# Designing a nanobody against FlgN

The target is FlgN from Marinospirillum: MSTNSTQAFKDLLLVAIGNLKKLLQVVEQEYQLLQTGASDAEELEALTEKKNQLLQQIEVDVDQRKEFLKTQDLNPDMDGLESFFASLPEANAAALRKGWNQLISLLEKIHQQNNINGRLINRALQHFDVLLNAMQETQGKVRVYHPSGGAGDLNIPRNLGKA

The starting binder is a nanobody: QVQLQESGGGLVQPGGSLRLSCAASGLTYNIGVMSWYRQAPGKERELVATTSLSDGSTQYADSVKGRFTISRDNAKNTVSLQMNSLKPEDTAVYYCNLVNLENFEKPNYWGQGTQVTVSS

A model of the two together, with the target as the first chain:
């Protein structure tokens, strides 16, 4: 018999998976833009802003999973999650594990793609820095283009692994 | 406690091959991302290859596609980087990286690095 706790966790998973799918789309769009010559700094900045907004939503999703585990008197970590699954009827646990595995796969793909994007952004900014230095005498900081906090450093909160 | 141990670096002639290995101990659920980075003298550290621990999917930097292959040893959380057709430009310290999705507080781990030198 499914319980209120089964449905509650399923709802949290569906929201989180939806947000992760959107984030994957954004990092894939970022990759495509970088491959066509990252001369459009405004579009790249817009994608970075979308990425940051989604990361904030994903932090909320992580916090909600941690709070759920606490309401079950479980540790807010992988051991607590496995204990939660073990407490459920087999069919309910299997369905939730499938959703959890999908969430993990999305996280892994996002990290991989963001790592790749970071290299592309760094190379593009080196090109622009050389050009800007050759043409300008006085400027504000050229760091506006530096991706140290951008795509190459997808700052997925460390808490994403805490679900 | 998670630890990363790299091996397999060395000196090789242009056109030669090397195989790097990175063993990750301390993982229970085998979820996360393992990657190889490299840093040449005077240059920034750059991504070389990355693999997903859950399904083994891979991605590569353009400069190494077709020459380098990242693979997993299913017996242990060990990833290898097969480097073929090596060029002097591949000379660098190679670092193993783990993003451990099992560890909510310290997810990011680095190895100590292994030197790869491509020279005649």
């Amino acid at each position: 018999m499914s319980t209120n706790s089964t449905q509650a966790f399923k709802d949290l998973l569906l929201v989180a998976i939806g947000n992760l799918k959107k984030l994957l789309q954004v990092v894939e769009q970022e990759y495509q833009l970088l491959q066509t010559g990252a001369s459009d700094a405004e579009e790249l900045e817009a994608l970075t802003e979308k990425k940051n907004q989604l990361l904030q939503q994903i932090e909320v999703d992580v916090d909600q999973r941690k709070e759920f585990l606490k309401t079950q008197d479980l540790n807010p970590d992988m051991d607590g999650l496995e204990s939660f699954f073990a407490s459920l009827p087999e069919a309910n646990a299997a369905a939730l594990r499938k959703g959890w595995n999908q969430l993990i796969s999305l996280l892994e793909k996002i990290h991989q793609q963001n790592n790749i994007n970071g290299r592309l952004i760094n190379r593009a900014l080196q090109h622009f820095d050389v050009l800007l230095n050759a043409m300008q005498e006085t400027q504000g900081k050229v760091r506006v283009y530096h991706p140290s906090g951008g795509a190459g450093d997808l700052n997925i909160p460390r808490n994403l692994g805490k679900a | 406690q998670v630890q990363l141990q790299e091996s397999g670096g060395g000196l090789v002639q242009p056109g030669g091959s090397l195989r790097l290995s990175c063993a990750a101990s301390g993982l229970t659920y085998n979820i996360g991302v393992m990657s190889w980075y490299r840093q040449a003298p005077g240059k920034e550290r750059e991504l070389v290859a990355t693999t997903s621990l859950s399904d083994g999917s891979t991605q590569y930097a353009d400069s190494v596609k077709g020459r380098f292959t990242i693979s997993r040893d299913n017996a242990k959380n060990t990833v290898s980087l097969q480097m073929n057709s090596l060029k002097p430009e591949d000379t660098a310290v190679y670092y193993c990286n783990l993003v451990n999705l099992e560890n909510f507080e310290k997810p990011n781990y680095w190895g100590q690095g292994t030197q790869v030198t491509v020279s005649s």

The site is largely helical. The binder's CDR1 lies against target Met78, Asp79 and Glu108, CDR2 against Glu108 and Gln112, and CDR3 against Met78, Leu107 and His111, while the framework reaches Arg119. Numbering is sequential, following no antibody scheme.

All structures and binding effects here are predicted by computation, not measured in a laboratory. Each round modifies the template, the best design so far.

## Round 1

Tyrosine 29 and glutamate 105 both change to phenylalanine. Tyr29 packs against target Met78 and Glu82 and hydrogen-bonds to Asp79, while Glu105 touches target Lys162.

The variant is predicted to bind far worse, and no reliable pose emerges. Losing the tyrosine hydroxyl may matter, but either substitution could be responsible.

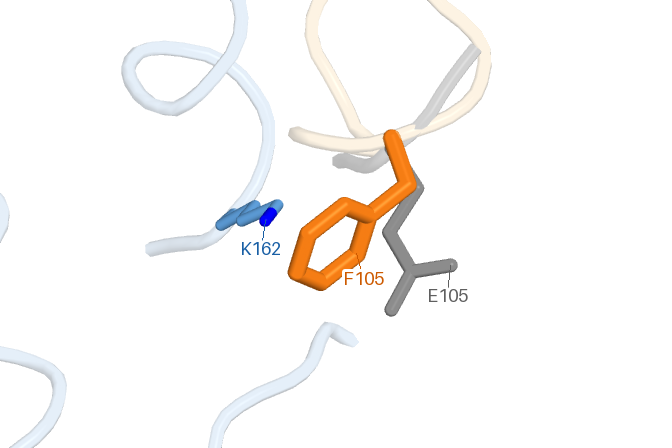
Glutamate 105 to phenylalanine near target Lys162, overlaid on the template pose, with the old side chain gray, the new orange and the target blue. In every panel, a dashed line is a polar contact in that particular model; the description keeps to bonds found in a majority of the models.

## Round 2

Serine 57 changes to glycine and glutamate 105 to phenylalanine. Ser57 hydrogen-bonds to target Gln112 through both side chain and backbone, and Glu105 rests on target Lys162.

This pair is predicted to impair binding. The pose shifts, Gly57 keeps only the backbone bond, and Phe105 grazes target Val62 and Lys66. A polar contact is apparently lost with little compensating packing.

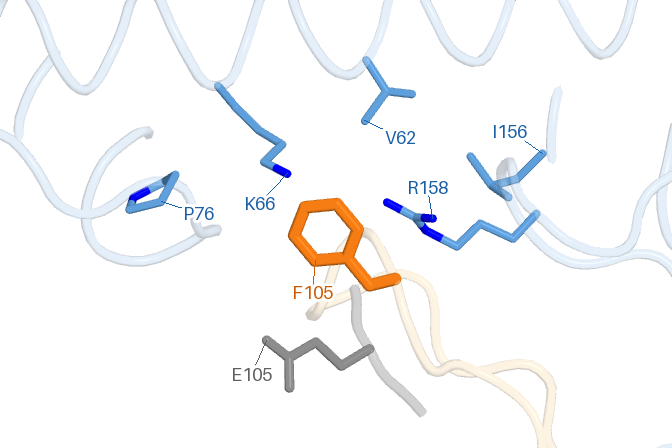
Glutamate 105 to phenylalanine near target Val62 and Lys66, in the variant's pose.

## Round 3

The substitutions are tyrosine 29 to leucine, serine 52 to methionine, threonine 58 to isoleucine and phenylalanine 104 to tyrosine. On the target, Tyr29 binds Asp79, Ser52 hydrogen-bonds to Glu108, Thr58 brushes Gln112, and Phe104 lies against Pro76–Met78 and the C-terminus.

The result underperforms badly in silico. Without a dependable pose, the cause cannot be located.

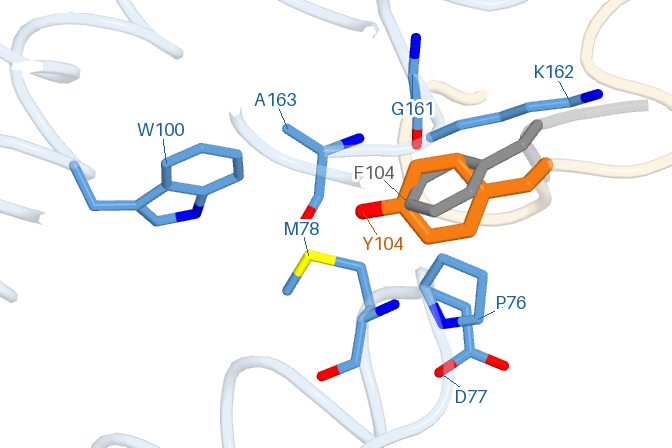
Phenylalanine 104 to tyrosine near target Pro76, Asp77 and Met78, overlaid on the template pose.

## Round 4

In CDR3, glutamate 102 changes to tryptophan and proline 107 to tyrosine. The old residues only skim target Met78 and Arg158, respectively.

The variant is expected to be a stronger binder and becomes the template. In a shifted pose, Trp102 packs against target Leu55, Ile58, Leu107 and His111, and Phe104 gains target Arg65. Burying the indole on this largely hydrophobic surface plausibly helps. Tyr107 makes no lasting contact, although removing proline could alter the loop.

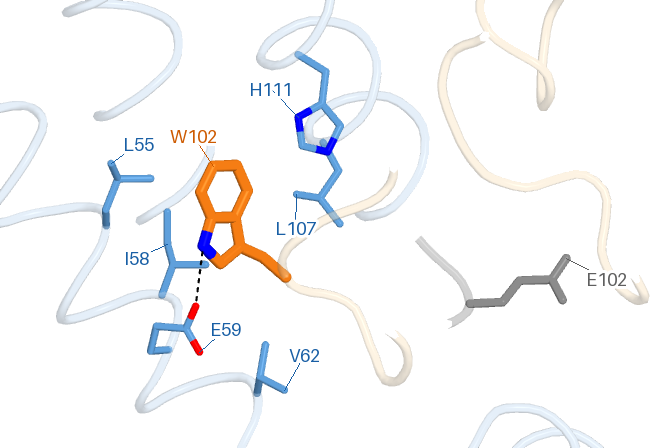
Glutamate 102 to tryptophan among target Leu55, Ile58, Leu107 and His111, in the variant's pose.

## Round 5

Tryptophan 102 changes to valine and phenylalanine 104 to glutamine. Trp102 covers the patch around target Ile58, while Phe104 sits in a pocket that includes target Arg65, Leu69, Met78, Leu81 and Trp100.

Binding is predicted to be worse. The pose moves, leaving Val102 on target Met78 and Gln104 on target Val62. Polar glutamine is probably a poor replacement for a ring in that greasy pocket.

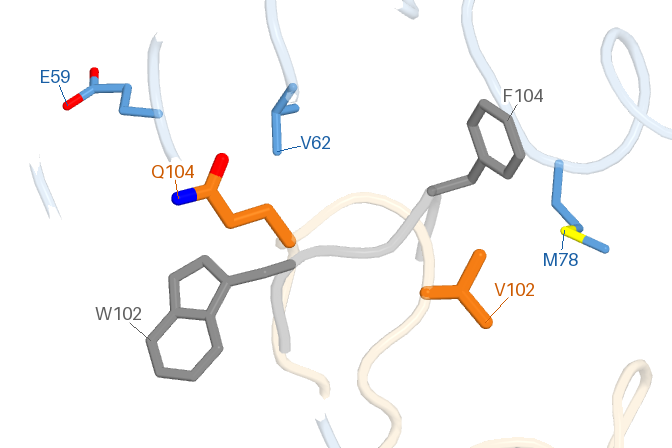
Tryptophan 102 to valine and phenylalanine 104 to glutamine near target Met78 and Val62, in the variant's pose.

## Round 6

Glycine 32 changes to arginine and phenylalanine 104 to valine. The backbone of Gly32 hydrogen-bonds to target Glu108, and Phe104 occupies its pocket.

These substitutions are predicted to impair binding severely, and no convincing pose is found. Arginine may crowd the backbone contact, and valine may underfill the pocket.

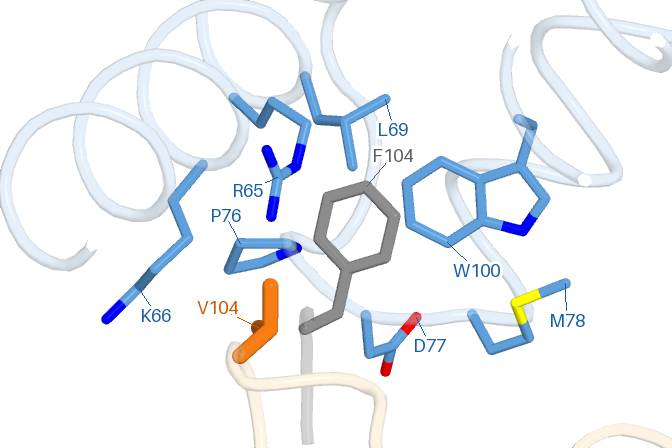
Phenylalanine 104 to valine near target Arg65, Leu69, Met78 and Trp100.

## Round 7

Tyrosine 29 changes to glutamine and asparagine 103 to leucine. Tyr29 contacts target Met78, Asp79 and Glu82, while Asn103 leans on target Trp100.

A much weaker binder is expected. As the pose shifts, Leu103 gains packing on target Ile104 and Leu107 and a backbone bond to Arg65, but Gln29 scarcely reaches target Met78. The gains seem insufficient to offset the lost tyrosine and other broken contacts.

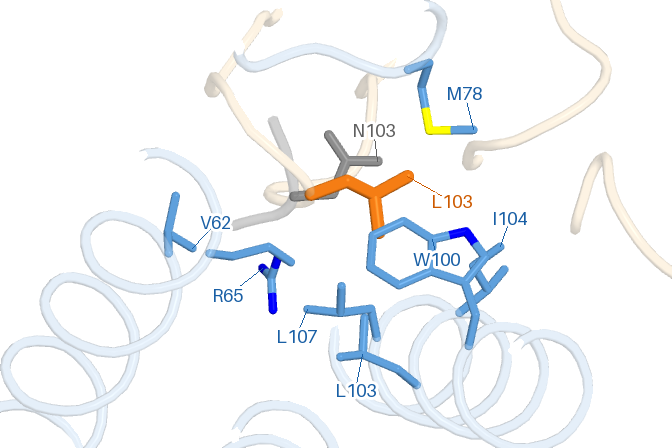
Asparagine 103 to leucine near target Arg65, Trp100, Ile104 and Leu107.

## Round 8

Asparagine 100 and leucine 101 both change to phenylalanine. Asn100 grazes target His111, which Leu101 engages through packing and a backbone hydrogen bond.

In silico, the variant greatly underperforms the template. Its pose is uncertain, so crowding by the adjacent rings is only a possible explanation.

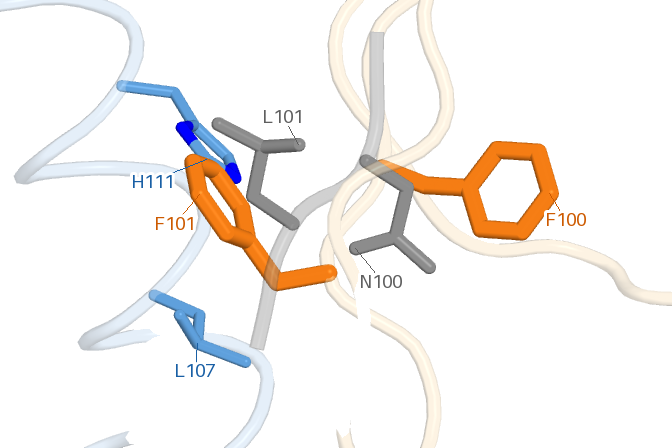
Asparagine 100 and leucine 101 to phenylalanine near target Leu107 and His111, overlaid on the template pose.

## Round 9

Tyrosine 29 changes to valine and glycine 32 to alanine. These CDR1 residues hydrogen-bond to target Asp79 and Glu108, respectively.

The design is predicted to bind much worse. It adopts a different pose in which neither new residue holds a contact. Valine lacks tyrosine's reach, and even a methyl group may disturb the backbone at position 32.

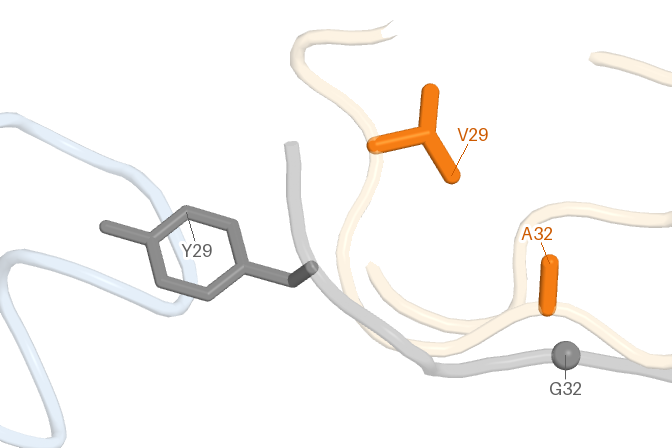
Tyrosine 29 to valine and glycine 32 to alanine in the variant's pose, with no target residue close enough to draw.

## Round 10

Threonine 28 changes to lysine and serine 52 to alanine. Thr28 has no stable contact, and Ser52 packs against target Glu108.

The pair is predicted to improve binding and is carried into the template. Lys28 forms a salt bridge with target Asp79, while Ala52 preserves the packing. The new charge pair is the likelier contributor, though it is not tested alone.

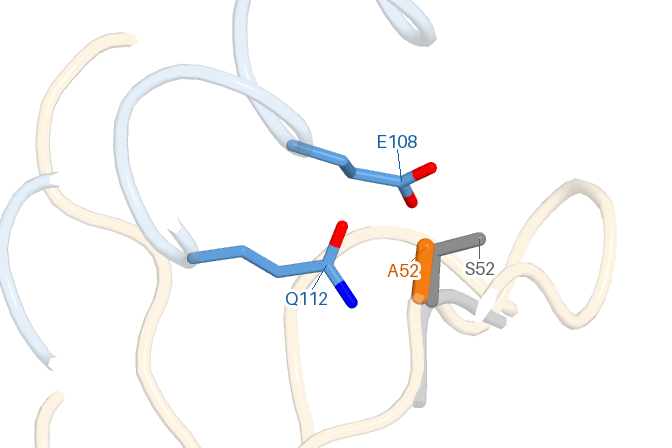
Serine 52 to alanine beside target Glu108 and Gln112.

## Round 11

Glycine 32 changes to tyrosine and lysine 106 to asparagine. Gly32 supplies the backbone bond to target Glu108, and Lys106 forms a salt bridge with target Glu59.

This variant is expected to be a far weaker binder. Both interactions vanish in a shifted pose, with Tyr32 disengaged and Asn106 brushing target Asn159 and Gly161. Position 32 again appears to have little room for a side chain.

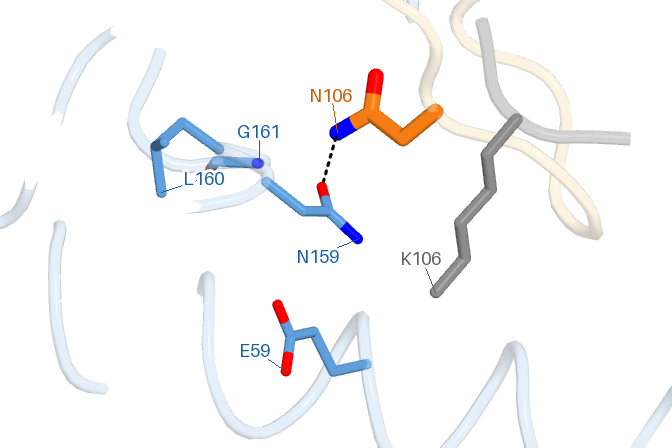
Lysine 106 to asparagine near target Glu59, Asn159 and Gly161.

## Round 12

The substitutions are threonine 50 to leucine, glutamine 59 to valine, valine 99 to asparagine and tryptophan 102 to leucine. The old residues touch target Gln112, Ile116, His111 and the Ile58 patch, respectively.

Predicted binding is far worse. Leu50, Val59 and Asn99 retain those partners, but the pose shifts and Leu102 moves to target Met78. Binder Ser35 and Leu47 also lose target Asn115. The contacts do not single out a cause.

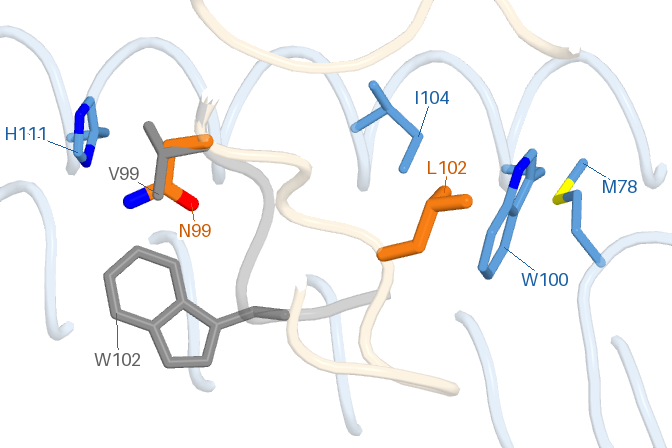
Tryptophan 102 to leucine and valine 99 to asparagine near target Met78 and His111, in the variant's pose.

## Round 13

Asparagine 30 changes to lysine and phenylalanine 104 to methionine. Asn30 lightly touches target Glu108, and Phe104 fills the pocket by target Trp100.

The variant underperforms by a wide margin in silico. Lys30 finds no steady partner, and the pose shifts, placing Met104 outside the pocket on target Ile58, Val62 and Leu107. Hydrophobicity alone may not replace the shape of the phenyl ring.

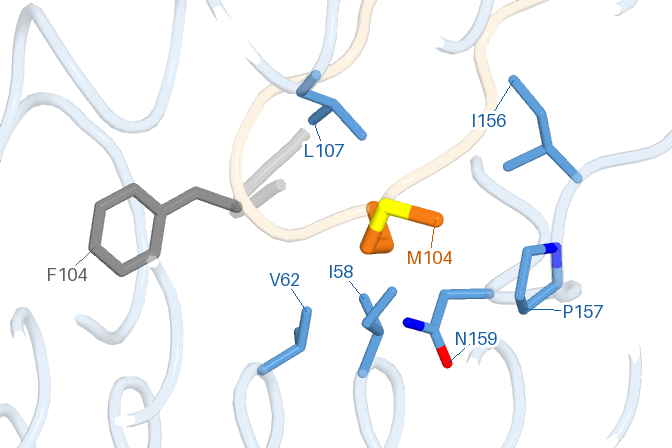
Phenylalanine 104 to methionine near target Ile58, Val62 and Leu107, in the variant's pose.

## Round 14

Glycine 32 changes to aspartate and valine 99 to proline. Gly32 bonds to target Glu108, and Val99 rests against target His111.

A large impairment of binding is predicted, with no trustworthy pose. Aspartate could repel target Glu108, and proline could distort the base of CDR3.

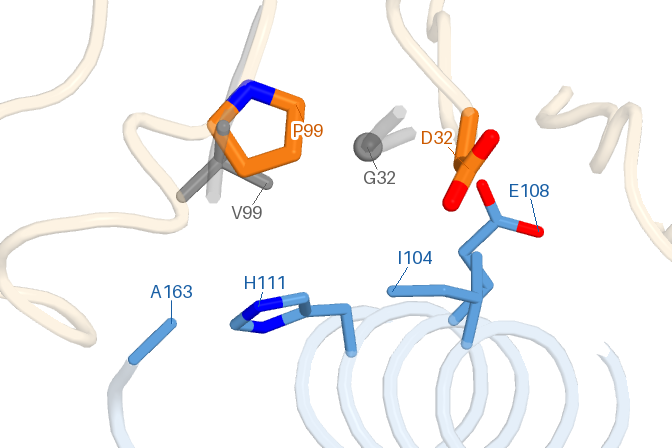
Glycine 32 to aspartate and valine 99 to proline near target Glu108 and His111, overlaid on the template pose.

## Round 15

The substitutions are valine 99 to tyrosine, tryptophan 102 to glutamate, lysine 106 to leucine and asparagine 108 to aspartate. Val99 touches target His111, Trp102 covers the target's Ile58 patch, Lys106 pairs with target Glu59, and Asn108 has no regular partner.

This combination outperforms the template in silico and replaces it. In the shifted pose, Tyr99 packs against target His111 and Asp108 hydrogen-bonds to it. Glu102, the original residue restored, packs on target Met78 and forms a backbone-to-backbone bond with it, while Leu106 meets target Val62. The rearranged loop seems to compensate for the lost tryptophan and salt bridge, but no single substitution can be credited.

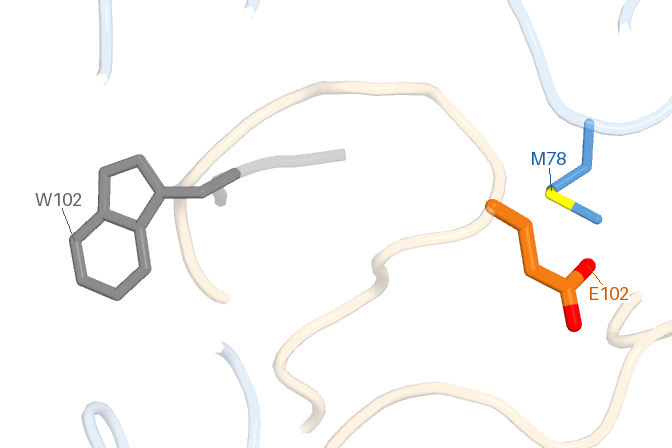
Tryptophan 102 to glutamate beside target Met78, in the variant's pose.

## The final design

The best design, from round 15, is predicted to bind far better than the starting nanobody: QVQLQESGGGLVQPGGSLRLSCAASGLKYNIGVMSWYRQAPGKERELVATTALSDGSTQYADSVKGRFTISRDNAKNTVSLQMNSLKPEDTAVYYCNLYNLENFELYDYWGQGTQVTVSS

It differs from the start by Lys28, Ala52, Tyr99, Leu106, Tyr107 and Asp108, and its interface is modelled with confidence.

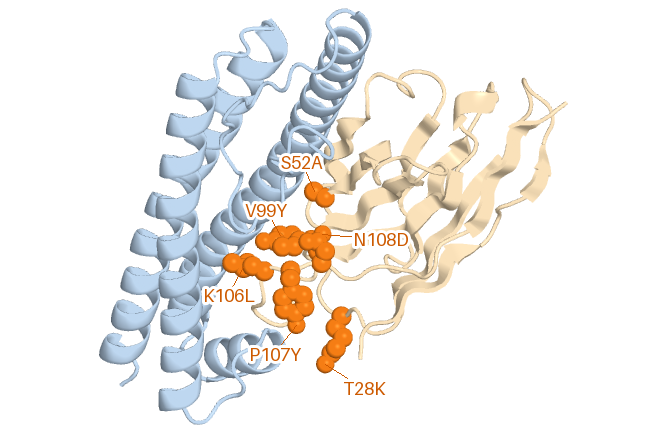
The final complex, with the target pale blue, the binder pale orange and the side chains that differ from the start as orange spheres.

## What this target wants

The predictions favor keeping three binder residues. Tyr29 offers a ring to target Met78 and a hydroxyl to Asp79, Gly32 presents its backbone to target Glu108, and Phe104 fills the pocket by target Leu69, Leu81 and Trp100. Every variant that replaces one of them fares worse, although always with other substitutions present.

Around these, the models favor a positive charge at binder position 28 for target Asp79, a small residue at 52, and a hydrophobic side chain at 106 for target Val62. Target His111 suits an aromatic ring at 99 and a hydrogen-bonding partner at 108. Position 102 accommodates tryptophan or glutamate, depending on the surrounding loop. Binder Ser54, Ser57 and Glu46 retain polar contacts with target Glu108, Gln112 and Arg119, respectively.

The predictions argue against any side chain at 32, proline at 99, paired phenylalanines at 100 and 101, and phenylalanine at 105, where the final design's glutamate forms a salt bridge with target Lys66.